# Shaping a minibinder against a 2'-5' RNA ligase family protein

The target is a 2'-5' RNA ligase family protein from an unclassified Dermacoccus. Its binding site combines an exposed strand edge, loops with nonpolar side chains, and flanking helices.

Target sequence: MNDIMIELGARRRGGESDVECAQESLRFAGLTADGVESSSPMTRAPRVVLATAESMPEGAAQLARDIVGAMLPARLDVCGILALGDGPEVSLAYPVEPDPELAEAVGRLRAAVPGLRRAVWLPHVTVAHQVPRRKVPEAMAELGGIPGSFFATQLRYVDTRAHEAQSLVGVSSSVL

The 67-residue starting minibinder: MEYEKIPLYFYFGGRLVEFRLDYDSEKGVKLILRTDDEEDKDSLEKLAAILRNAHPRLKLVSRKKKR

Predicted starting complex, target first:
């Protein structure tokens, strides 16, 4: 699978800190899958996937840099908590609202990629995986403190078959 | 193509809403809600607004529960 995604800052203070706090709360309450520690690889930064396909057309990375990268840094506002998945276990995520310029740019990118894994773009930041479906109401109640917003600062291309990640655009956010 | 096979859940404002997502290449995206509570519809409209940024023809379809 190849993914084009935005990351929500390289610093520990922004969205990374909020997601880690949420993950810790769920783990402390016994609501996440056992043994799935937050191993802290660099790939655990909060992210929003923009497009996923088995393969990307030639020039997709450059197009993403040109039209999505131009909209960074961008603010994404959290709106509730979402449970995603079609099995007995689901993922919990914060759905986020991109500003209109970012949303339009992502729409143009997605239109250029044939064979998108998902036809509907539901922008979100995943907080937990493998939550038993029966525990969803309790887990969402535990997450009651919803972050206000995230800031997207980096654009990345990920090739999971090659185990490679490529930075297409990196923009530092200042934190006061 | 229809995605009505599984329930999805949205939590907002202290309210948990069960809905389904349907996609058709001609008709676009639908959020499908069966509820007797109008506040569930108002809550899910927050999610619908997010989705309309990328899917401007999205429709929220709300129906009463059958019984």
């Amino acid at each position: 699978m190849n993914d084009i995604m935005i990351e929500l800052g390289a610093r520990r203070r922004g969205g990374e800190s909020d997601v880690e706090c949420a993950q810790e709360s769920l783990r402390f309450a016994g609501l996440t899958a056992d043994g799935v520690e937050s191993s802290s690889p660099m790939t655990r930064a909060p992210r929003v996937v923009l497009a996923t396909a088995e393969s990307m057309p030639e020039g997709a990375a450059q197009l993403a840099r040109d039209i999505v990268g131009a909209m960074l840094p961008a603010r994404l506002d959290v709106c509730g908590i979402l449970a995603l998945g079609d099995g007995p276990e689901v993922s919990l995520a914060y759905p986020v609202e991109p500003d209109p310029e970012l949303a339009e740019a992502v729409g143009r990118l997605r239109a250029a990629v044939p064979g998108l894994r998902r036809a509907v773009w539901l922008p979100h930041v995943t907080v937990a995986h493998q939550v038993p479906r029966r525990k969803v109401p309790e887990a969402m109640a535990e997450l009651g403190g919803i972050p206000g917003s995230f800031f997207a600062t980096q654009l990345r291309y990920v090739d999971t078959r090659a185990h490679e990640a490529q930075s297409l655009v990196g923009v530092s956010s200042s934190v006061l | 193509m229809e995605y009505e096979k599984i329930p999805l859940y949205f939590y907002f404002g202290g309210r948990l809403v069960e809905f389904r997502l349907d996609y058709d290449s001609e008709k676009g995206v639908k959020l499908i809600l069966r509820t007797d509570d109008e506040e569930d519809k108002d809550s899910l409209e927050k999610l619908a607004a997010i989705l309309r940024n990328a899917h401007p023809r999205l429709k929220l379809v709300s129906r009463k529960k059958k019984r």

Every structure here is modelled, and every verdict on binding is a prediction drawn from those models, not a measurement. Each mutant is built on and compared with the working design, the best sequence so far.

## The nonpolar core and the histidine loop

The first mutant combines F10E and I50F. On the binder's first strand, F10 lies against target C79, G80, L82 and P95, while helical I50 meets target C79, P95, V96, E97 and P123. We'd expect this mutant to bind far more weakly than the working design. It finds no reliable pose. A charge in a nonpolar patch is a likely cause, though the larger ring at position 50 could also crowd the site.

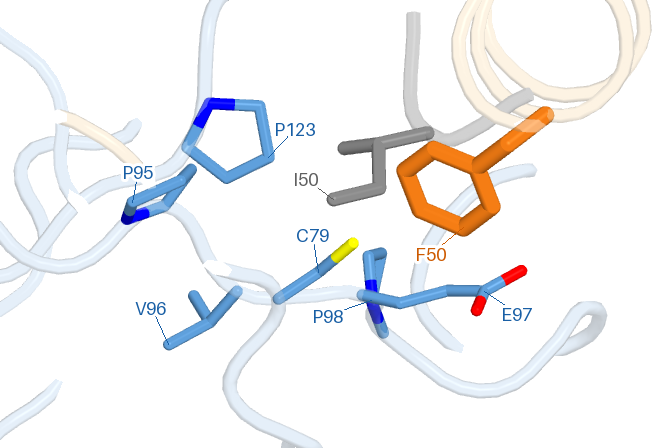
I50F laid onto the earlier pose, with the old side chain gray, the new one orange, and target residues including C79, P95 and E97 blue. The close-ups each come from a single predicted structure, whose polar contacts are dashed; the text follows the consensus of the predictions, so the two can differ.

Next come L8R and H55S. Binder L8 grazes target A83, L84 and G85, while H55, in a loop after the helix, rests on target V120 and hydrogen-bonds to the W121 backbone. In silico, affinity declines sharply, and the binder cannot be placed with confidence. Arginine may suit its nonpolar surroundings poorly, and serine may be too short to replace histidine.

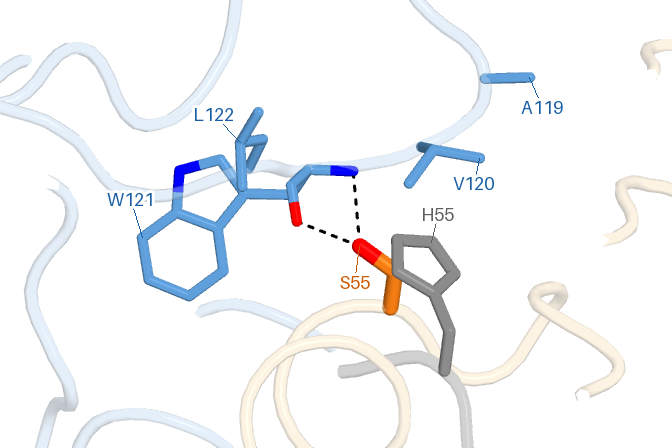
H55S beside target A119, V120, W121 and L122.

## The paired strands and the helix

Y11W and Y23L replace two binder tyrosines. Y11 pairs backbone to backbone with target I81 and leans on I81 and M140, while second-strand Y23 covers target A119 and V120. The prediction places this mutant below the working design. W11 keeps its contacts and adds target A141, but L23 loses V120. Thinner coverage of that target loop may be the cost, although neither substitution is tested alone.

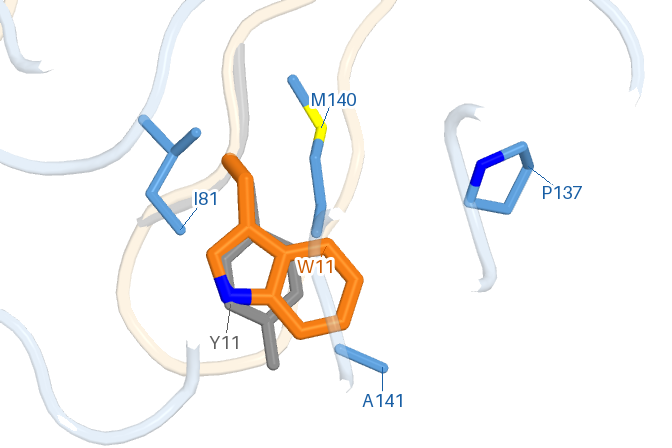
Y11W with target I81, P137, M140 and A141.

In the Y9F and K46R mutant, the original Y9 pairs with the backbone of target A83 and touches A83 and V136. Helical K46 lies on target C79. The new binder is predicted to perform like the working design. F9 keeps the pairing but loses target V136, and R46 only brushes C79, suggesting that the tyrosine hydroxyl is dispensable.

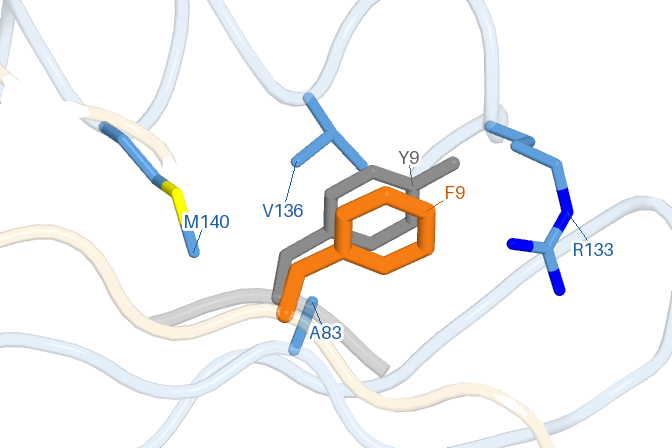
Y9F near target A83, R133, V136 and M140.

Y9L and I50L revisit the strand position against target A83 and V136 and the helix position over target C79 and P95. We'd expect stronger binding than the working design's. L9 preserves the backbone pairing, L50 trades target P123 for V78, and binder L51 picks up P123. Leucine branches farther from the backbone than isoleucine and may seat the helix better, but either substitution could be responsible. Both are carried forward.

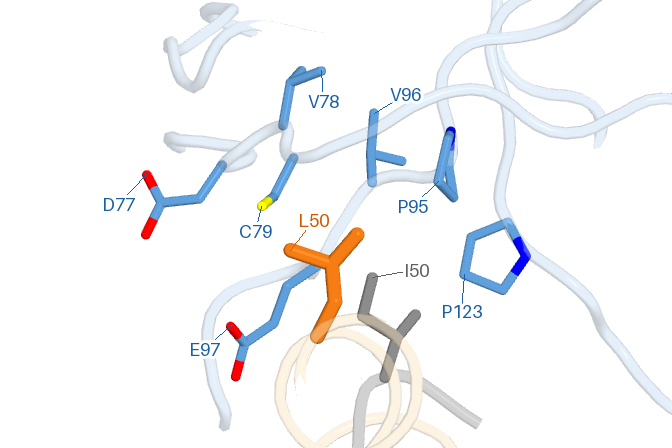
I50L among target V78, C79, P95, E97 and P123.

## Around target L84 and L122

L8F is now paired with H55N. In the working design, L8 lightly touches target A83, L84 and L122, and H55 bonds to the backbone of target W121. Computed affinity declines. F8 settles on L84 and N55 retains the hydrogen bond, while binder Y3 and E4 lose target L122 and V120, respectively. A salt bridge appears between binder R57 and target E104, so the binder may have shifted at the expense of its grip on the loop.

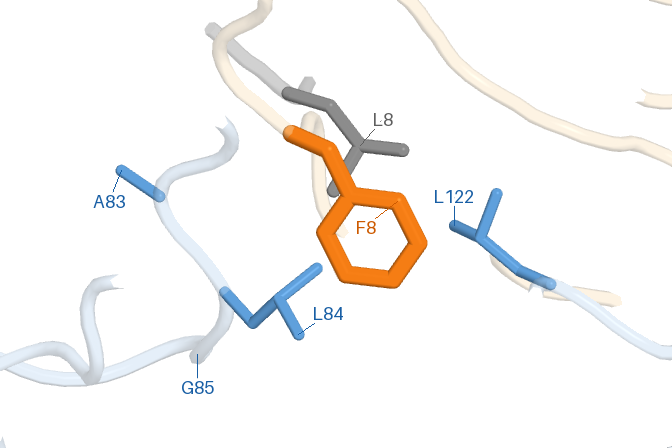
L8F beside target A83, L84, G85 and L122.

Another mutant joins L8F to A49V, at a helix position that just reaches target E97. Modelling places it level with the working design. F8 contacts target L84 and L122, while V49 remains peripheral. Since phenylalanine is tolerated here, H55N becomes the likelier cause of the previous decline.

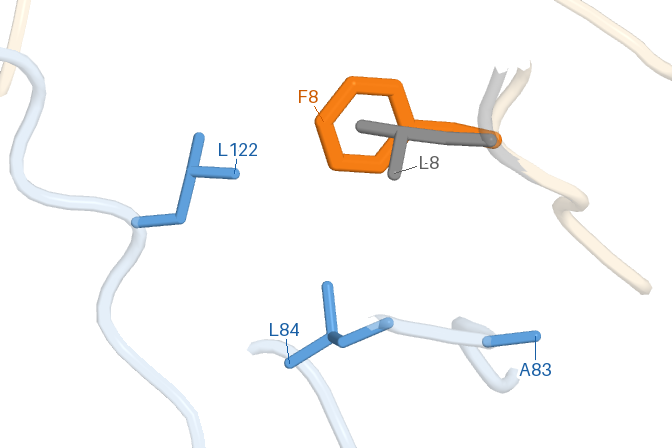
L8F with target A83, L84 and L122.

L9F and L51R alter the strand residue paired with target A83 and a helix residue resting on target L122 and P123. This binder is predicted to underperform the working design by a wide margin. No dependable pose emerges. F9 was tolerated in an earlier background, so suspicion falls on arginine, whose charge would be costly to bury against leucine and proline.

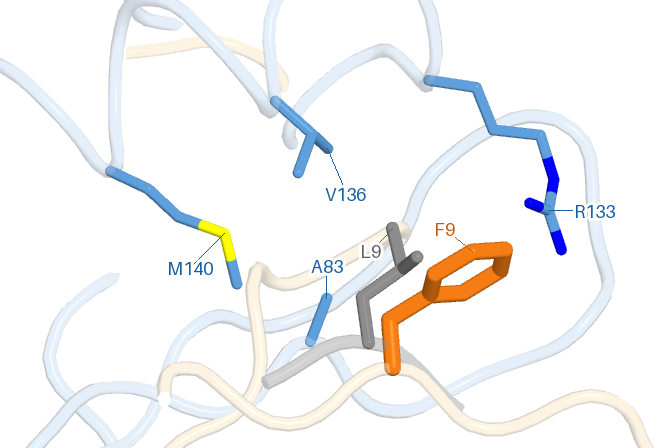
L9F laid onto the earlier pose, near target A83, R133, V136 and M140.

## The amino terminus and other contact points

E2W and Y11W come next. Binder E2 skims target R117 and R118, while Y11 pairs with target I81 and also touches M140, A141 and G144. We'd expect binding on par with the working design's. W2 reaches target L84 and R118, but binder Y3 loses R118 and L122, and W11 gives up A141 and G144. Gains and losses may cancel.

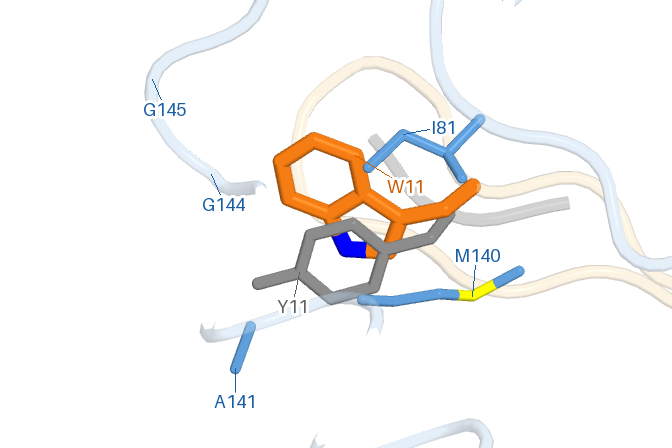
Y11W beside target I81, M140, A141 and G144.

Y3F and L50V trim two side chains. Binder Y3 touches target L84, R118 and L122, and L50 spans target V78, C79 and P95 through E97. In silico, affinity is about unchanged. Yet F3 makes no lasting contact, and V50 loses target V78 and P95. The contacts do not explain why these losses are tolerated.

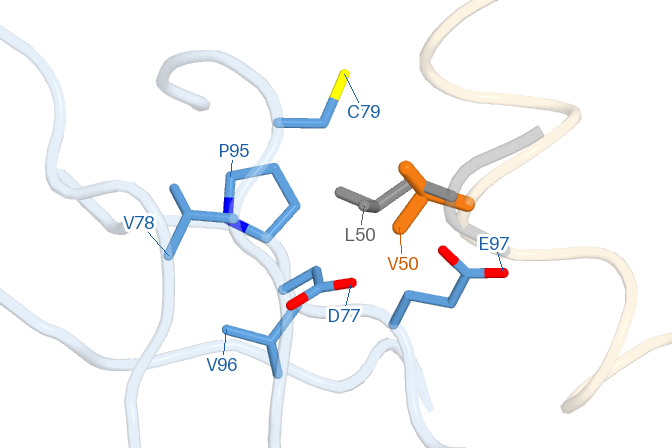
L50V with target V78, C79, P95, V96 and E97.

## The target's W121 loop and strand edge

L47M and H55S change a helix residue lying on target P95 and the histidine bonded to target W121. The prediction puts this mutant below the working design. M47 contacts target L122 instead, while S55 only grazes V120 and W121. The missing hydrogen bond may contribute, but N55 kept that bond in a mutant that also declined, so histidine's shape may matter too.

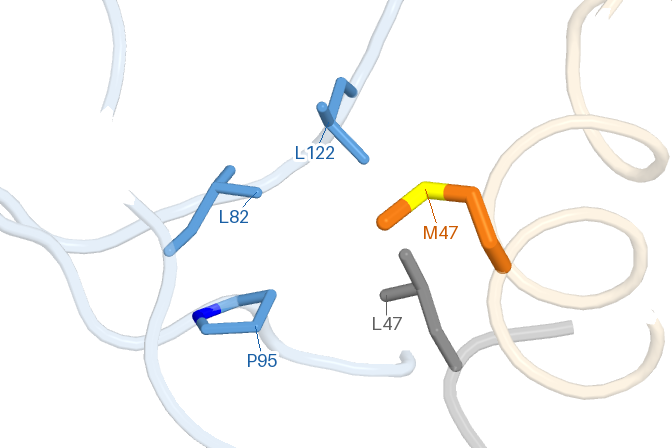
L47M among target L82, P95 and L122.

P7H and H55T both fall in binder loops, where P7 sits at the fringe of target G85 and H55 holds the target W121 backbone. The binder bearing them is predicted to fare far worse than the working design. Its placement is uncertain. Threonine may lack histidine's reach, and removing proline may loosen the approach to the first strand.

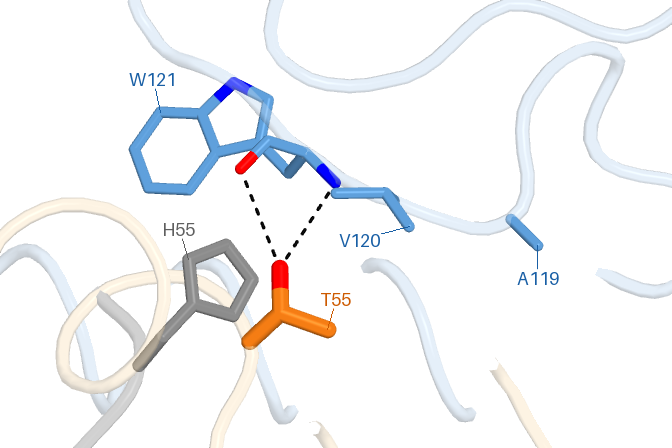
H55T near target A119, V120 and W121.

Y11E and H55L replace the ring lying across target I81 and M140 and, again, the partner of target W121. We'd expect much weaker binding. Modelling yields no convincing complex. Leucine's side chain cannot hydrogen-bond, and glutamate brings charge to a nonpolar surface, so either could be responsible.

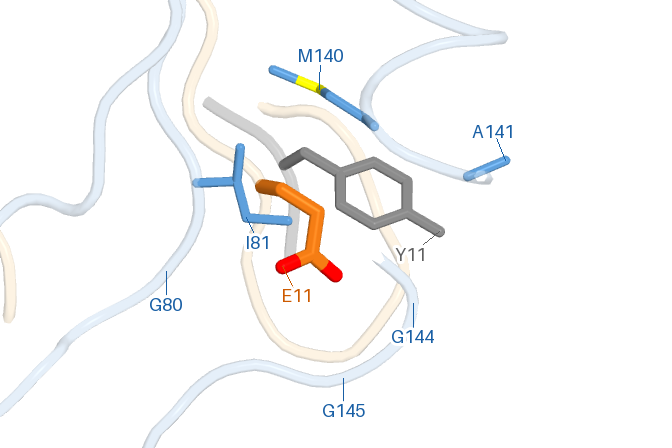
Y11E with target I81, M140, A141 and G144.

L8F and L47M now appear together, replacing the leucine that skirts target A83, L84 and L122 and the one on target P95. Computed affinity improves over the working design. F8 engages target L82, L84 and L122, M47 also meets L122, and binder F10 regains target P95. A broad ring and a flexible methionine may jointly fill the space around L122. Neither substitution brought a predicted gain with other partners, so their separate shares are unclear. Both are carried forward.

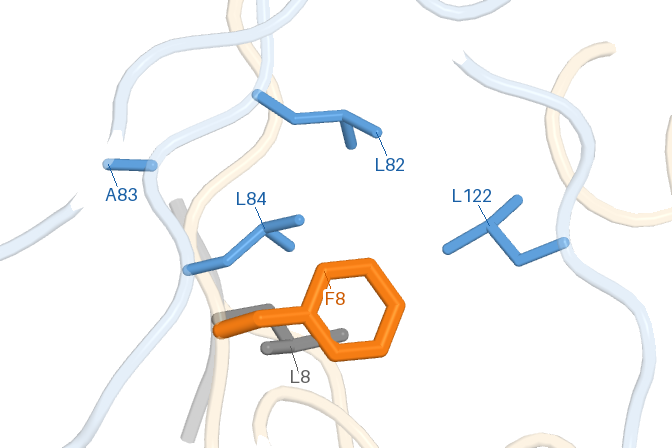
L8F among target L82, A83, L84 and L122.

## The flank at target M140

L16I and R34V sit on the binder's second and third strands. L16 touches target M140, while R34 has no persistent target contact. Modelling places this mutant level with the working design, which is retained. I16 adds target P137, V34 stays out of contact, and binder L50 loses target L122. The flank appears to accept either leucine or isoleucine.

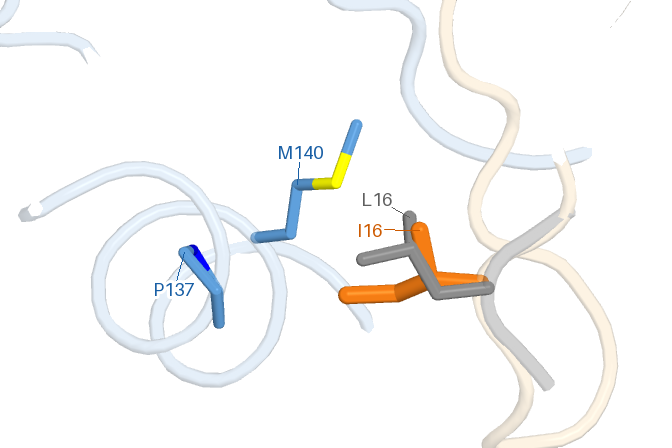
L16I beside target P137 and M140.

## What the target wants from a binder

The best design overall carries L8F, Y9L, L47M and I50L. Its interface is confidently modelled, and it is predicted to bind far better than the start.

Final sequence: MEYEKIPFLFYFGGRLVEFRLDYDSEKGVKLILRTDDEEDKDSLEKMAALLRNAHPRLKLVSRKKKR

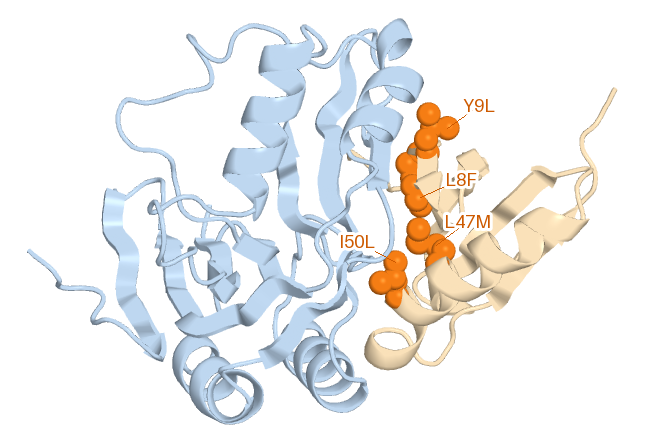
The final complex, with the target pale blue, the binder pale orange, and side chains that differ from the start as orange spheres.

The predictions favor a binder strand whose positions 9 and 11 pair with the backbone of target A83 and I81. They favor aromatic rings at 8, 10 and 11, with leucine sufficient at 9. On the binder helix, nonpolar M47, L50 and L51 gather around target L122, and L50 also covers C79. Binder position 55 is best left as histidine, bonded to the target W121 backbone, since every mutant replacing it is predicted to bind more weakly, though each also carries another substitution.

At the rim, the final model has binder Y3 and E4 holding the target loop around V120, with salt bridges from binder E2 to target R118 and binder K46 to target E97. The predictions favor keeping charge at such edges and away from positions 8, 10, 11 and 51. Extra bulk is no sure gain either, as mutants with tryptophan at 2 or 11 show no predicted improvement.